# Nanobody substitutions against a Cro/C1-type helix-turn-helix protein

The target is a Cro/C1-type helix-turn-helix (HTH) DNA-binding domain protein, and the sequence shown may be just one domain of it.

Target sequence: MKISKQNSNEAIPTFKYLLKTKQEETGISCEQIAKLTGIPYSTVGRIRYNSIKSIKLEHVVKIAKVLDIDLNELKGE

Starting nanobody (VHH): QVQLVESGGGLVQPGRSLRLSCAASGYVSSKSLMAWYRQAPGKQRELVASILYNGITDYADSVKGRFTISRDNGKNTVYLQMNSLKPEDTAVYYCNVGKGNYWGQGTQVTVSS

The site comprises the target's helical residues E24, E25, T26, Q32, K35, L36, K65 and V66 and its loop residues G27, I28 and D68. Nanobody numbering is sequential along the chain, and each variant is compared with the current lead, at first the starting design. All structures and outcomes here are computed predictions, which real binding may not follow.

## The CDR3 lysine and the CDR2 surface

Q: The binder's K99, in CDR3, hydrogen bonds to the backbone of target E24. What does K99->R do?

A: It is predicted to be neutral, so the lead is unchanged. Arginine gives up that bond, but lies against target E25 and pairs its backbone with that of T26. Either long, positive side chain seems to suit this acidic stretch.

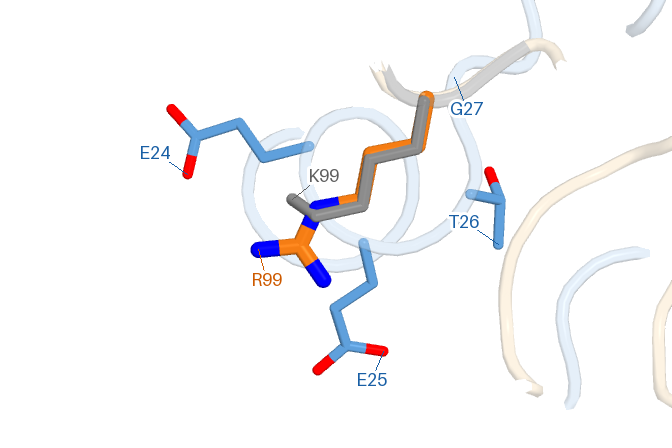
K99->R beside target E24, E25, T26 and G27, with the old side chain gray, the new one orange and target residues blue. Here and below, any dashes link polar atoms that lie close in one sampled model; only those that persist from model to model count as bonds in the text.

Q: In the binder's CDR2, D58 touches target K35 and L36 and forms a salt bridge with K35. How does D58->W fare?

A: The modelled interaction gets much stronger, and this variant becomes the current lead. Tryptophan still contacts both residues, while binder L33 now reaches Q32 and framework L47 reaches K35. A broad ring against leucine and the hydrocarbon stem of lysine probably outweighs losing both the salt bridge and a bond from binder Y59's backbone to K35.

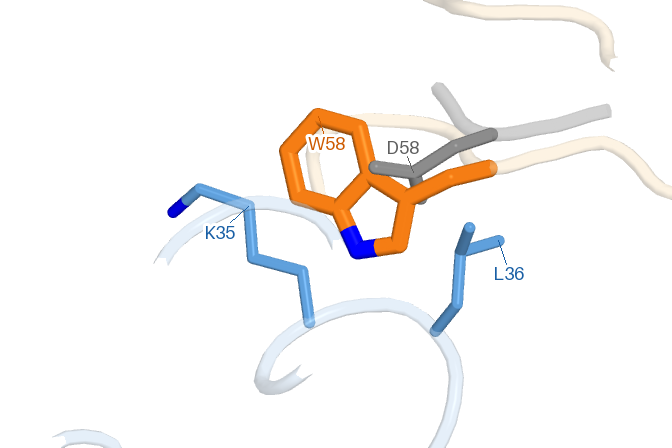
D58->W with target K35 and L36.

Q: Nearby in CDR2, binder I56 rests on target V66. What is expected of I56->W?

A: Essentially no change is predicted, and I56 stays. Tryptophan keeps the V66 contact, touches K65 and hydrogen bonds to its backbone. Binder N54 also meets D68, and L52 shifts from I28 to T26. The position seems to tolerate extra bulk without profiting from it.

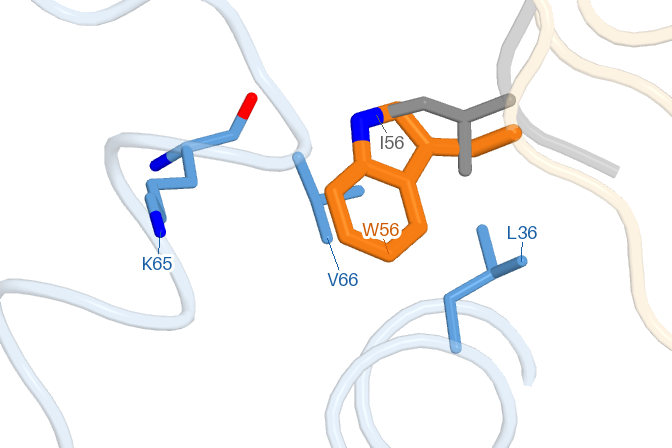
I56->W with target L36, K65 and V66.

## CDR3 and CDR1 around target residues 24 to 28

Q: The binder's G98, in CDR3, only grazes target T26 and G27. What follows from G98->N?

A: It is predicted to be strongly deleterious and is not kept. The model cannot place this variant on the target with confidence, so there are no new contacts to read. Asparagine may need room that glycine does not.

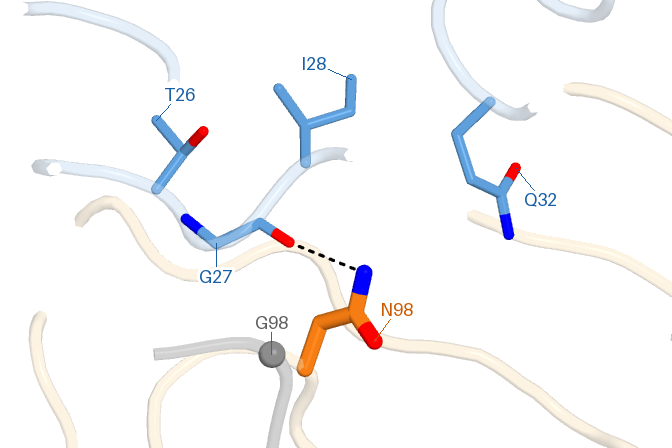
G98->N with target T26, G27, I28 and Q32.

Q: In CDR1, binder S29 makes only a faint contact with target E25. What is the effect of S29->R?

A: It is expected to hurt, so serine remains. Arginine hardly engages E25 either, and binder K99 loses its bond to the E24 backbone. Placing opposite charges near each other does not guarantee a salt bridge.

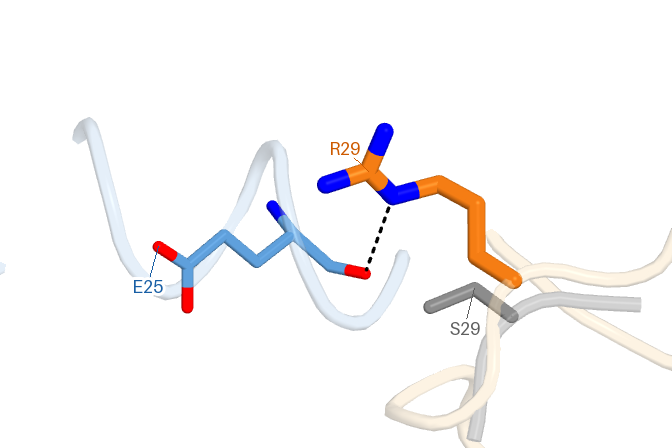
S29->R with target E25.

Q: Binder L33, in CDR1, shares a backbone hydrogen bond with target T26 and touches I28 and Q32. How does L33->I compare?

A: This variant is predicted to bind more tightly and takes over as the current lead. Isoleucine keeps the bond and the I28 contact but leaves Q32. The contacts do not explain the gain, though a side chain branched close to the backbone may steady the pairing with T26.

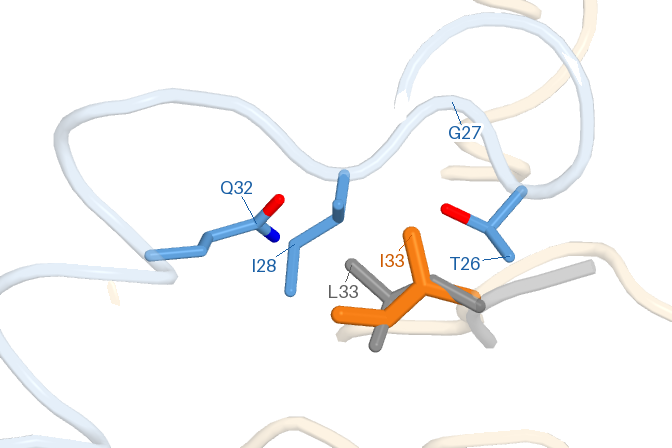
L33->I with target T26, G27, I28 and Q32.

Q: Binder G98 sits at the edge of contact with target T26 and G27. What happens when G98->A adds a methyl group?

A: The modelled interaction gets far weaker, and glycine stays. Alanine presses against G27, while binder L52 loses touch with I28. Even one added carbon may push the surfaces out of register.

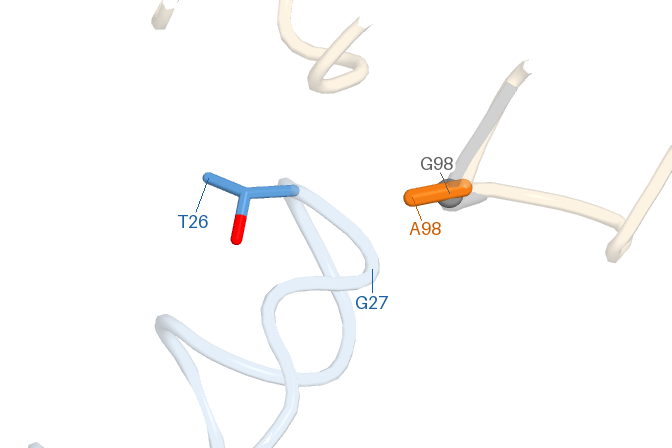
G98->A with target T26 and G27.

## The CDR2 tyrosine

Q: Binder Y53 lies against target T26 and hydrogen bonds to the backbone of L67. What does Y53->F, which removes the hydroxyl, do?

A: Weaker binding is predicted, and the substitution is dropped. Phenylalanine touches T26 and D68, and binder L52 gains L36, but the L67 bond is gone. A wholly nonpolar ring beside the charged D68 is plausibly a poor match.

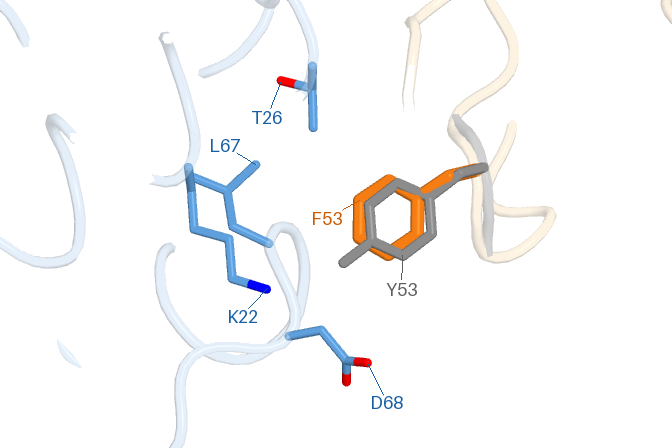
Y53->F with target K22, T26, L67 and D68.

## CDR1 and CDR3 facing target T26 and G27

Q: The binder's I33 pairs its backbone with target T26 and contacts I28. What is the prediction for I33->W?

A: It is expected to hurt badly, so I33 is retained. No reliable bound arrangement emerges. Tryptophan is probably too large for a spot where the two backbones come so close.

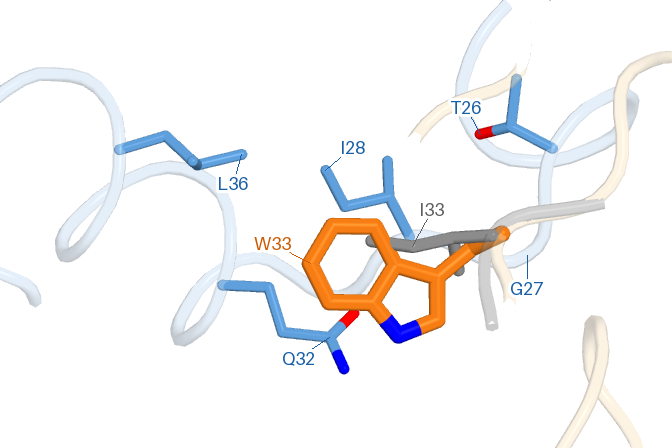
I33->W with target T26, G27, I28, Q32 and L36.

Q: Binder K99 donates a hydrogen bond to the backbone of target E24. How does K99->L turn out?

A: The variant is predicted to bind much more weakly and is set aside. Leucine touches E24 and G27 without making the bond, and binder K31 ends up near the like-charged target K22. Since arginine also lacks that bond yet is tolerated, the missing positive charge or polarity is the likelier cause.

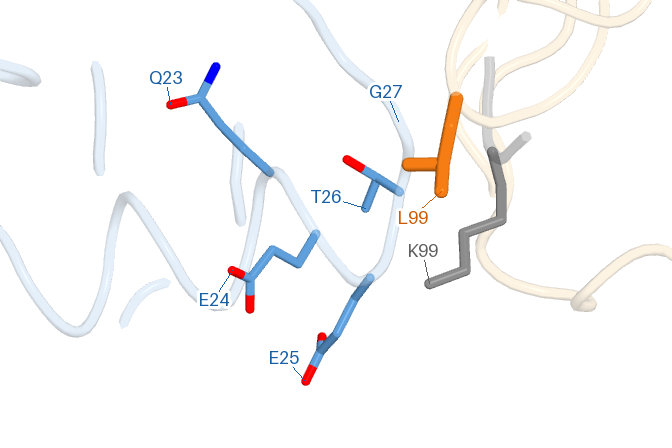
K99->L with target Q23, E24, E25, T26 and G27.

Q: Binder G98 just brushes target T26 and G27. What comes of placing an imidazole ring there with G98->H?

A: A strongly deleterious effect is predicted, leaving the lead as it is. The complex cannot be modelled with confidence. As with asparagine and alanine, crowding is a reasonable guess.

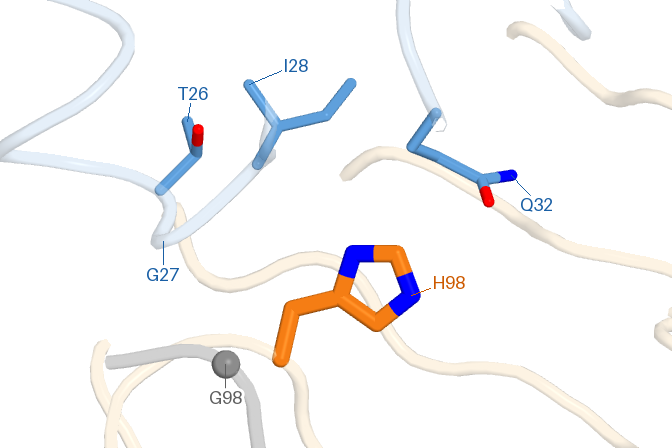
G98->H with target T26, G27, I28 and Q32.

Q: G98->Y puts a phenol ring on the same binder residue, where glycine skims target T26 and G27. What is expected?

A: Predicted binding is far weaker, again without a trustworthy placement, and G98 stays. Every replacement tried fares badly, suggesting that this position needs either glycine's small size or its freedom of backbone shape.

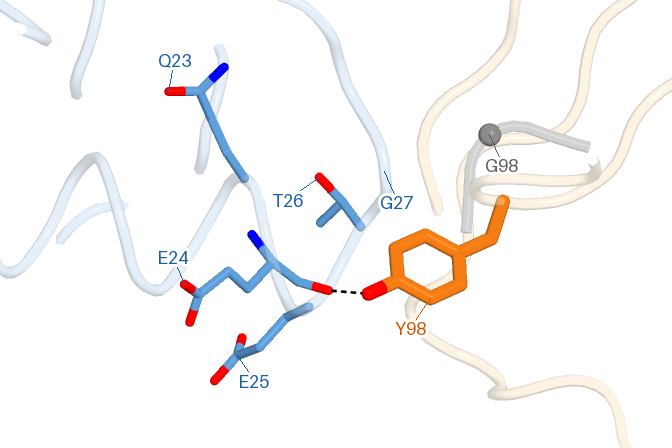
G98->Y with target Q23, E24, E25, T26 and G27.

Q: Binder I33 touches target I28 and bonds to T26 through its backbone. What does the similarly sized, polar I33->N do?

A: It is expected to hurt greatly and is not carried forward. Asparagine preserves the backbone bond and adds a hydrogen bond to Q32, but loses I28. Nonpolar contact with I28 appears to be worth more than the added bond.

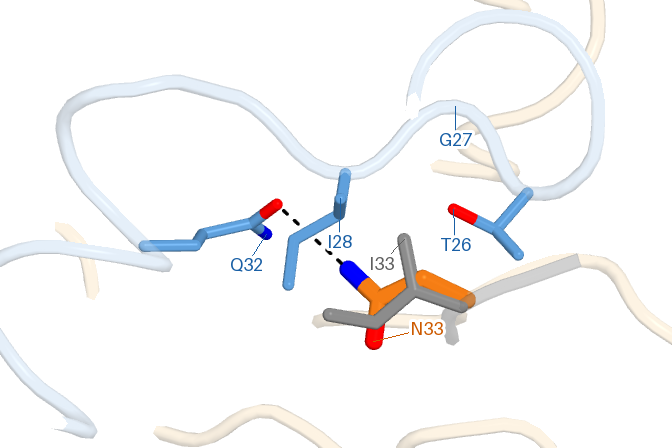
I33->N with target T26, G27, I28 and Q32.

Q: Next door in CDR1, binder S32 lightly touches target E25 and T26. How does S32->N fare?

A: The modelled interaction gets weaker, so serine is kept. Asparagine only grazes T26, while binder K31 leaves E25 and sits near the positive target K22. The larger side chain may be unsettling the loop.

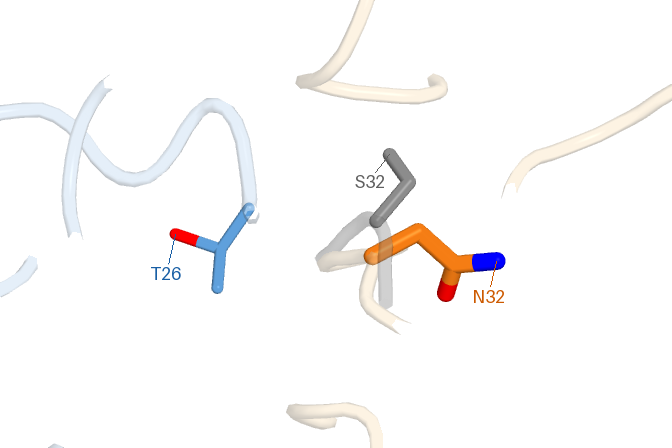
S32->N with target T26.

## The CDR2 aromatics and the CDR1 serine

Q: In the current lead, binder W58 covers target K35 and L36 and also hydrogen bonds to the K35 backbone. What is the result of W58->Y?

A: The substitution is predicted to be highly deleterious, and W58 remains. Tyrosine touches both residues, and binder K99 picks up G27, but the bond to K35 disappears. Tryptophan's larger surface and ring NH may both matter.

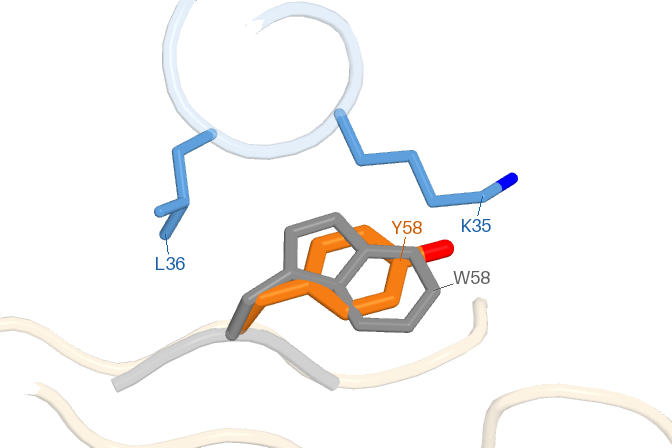
W58->Y with target K35 and L36.

Q: Binder Y53 contacts target T26 and bonds to the L67 backbone. What is predicted for Y53->D?

A: It is expected to help, and this variant becomes the current lead. Aspartate holds no lasting contact with the target, and binder L52 loses I28, so the contacts do not account for the gain. Perhaps the ring carries a cost that tyrosine's hydroxyl partly repays and phenylalanine cannot, or perhaps a negative charge suits the nearby target K22.

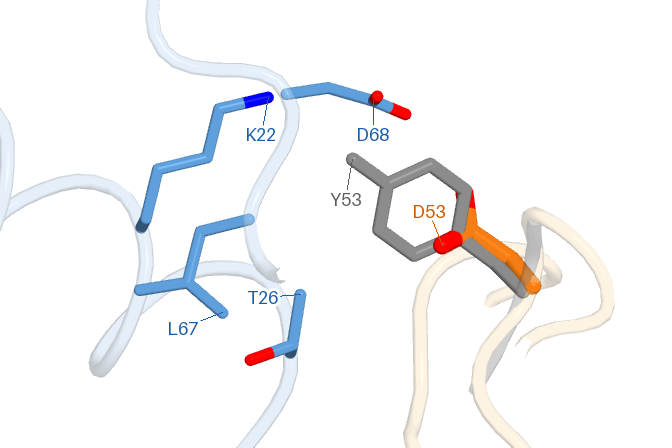
Y53->D with target K22, T26, L67 and D68.

Q: Binder S32 is in marginal contact with target E25 and T26. What does S32->D do?

A: Much weaker binding is predicted, so S32 stays. Aspartate makes the same faint contacts, and binder I33 gains G27. Asparagine's result suggests that added size is unwelcome, and a negative charge near E25 probably compounds the problem.

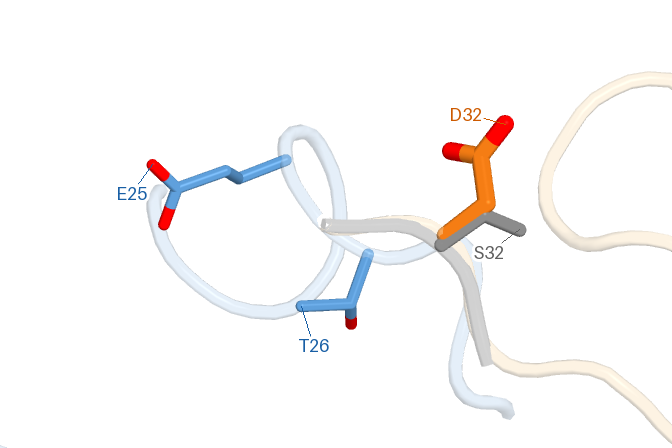
S32->D with target E25 and T26.

## What this target wants from a binder

The best design carries D58->W, L33->I and Y53->D. It is predicted to bind much more tightly than the starting nanobody, and its interface is modelled with confidence.

Final sequence: QVQLVESGGGLVQPGRSLRLSCAASGYVSSKSIMAWYRQAPGKQRELVASILDNGITWYADSVKGRFTISRDNGKNTVYLQMNSLKPEDTAVYYCNVGKGNYWGQGTQVTVSS

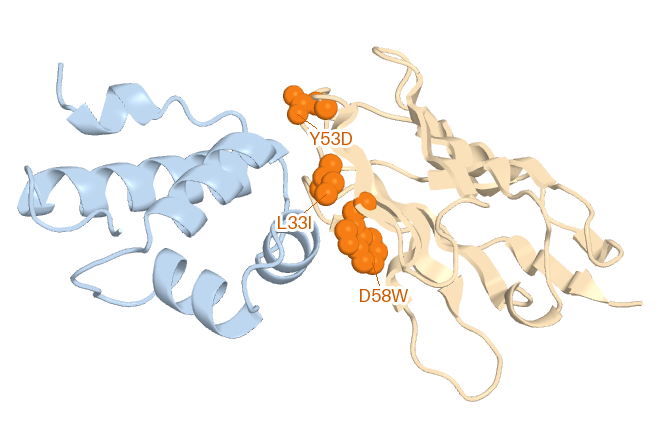
The whole final complex, with the target pale blue, the binder pale orange and the side chains that differ from the start as orange spheres.

Over target K35 and L36, the predictions favor tryptophan at binder position 58, well ahead of aspartate or tyrosine, with framework L47 alongside. At binder position 33 they favor a medium-sized nonpolar side chain, isoleucine above leucine, touching target I28 while the backbone pairs with T26.

Near target E24 and E25, the predictions favor lysine or arginine at binder position 99, and binder K31 rests on E25. Target V66 is covered by binder L52 and I56, with tryptophan equally acceptable at 56. Binder N54 bonds to the V66 backbone and to D68, though positions 31, 47, 52 and 54 are untested by substitution. At binder position 53, aspartate is preferred to either ring tried, despite making no steady contact.

The predictions argue against replacing the binder's G98, putting tryptophan or asparagine at 33, leucine at 99 or arginine at 29, and enlarging S32, especially with a negative charge. Overall, they favor broad packing on target K35 and L36 and a close, uncrowded fit around T26 to I28.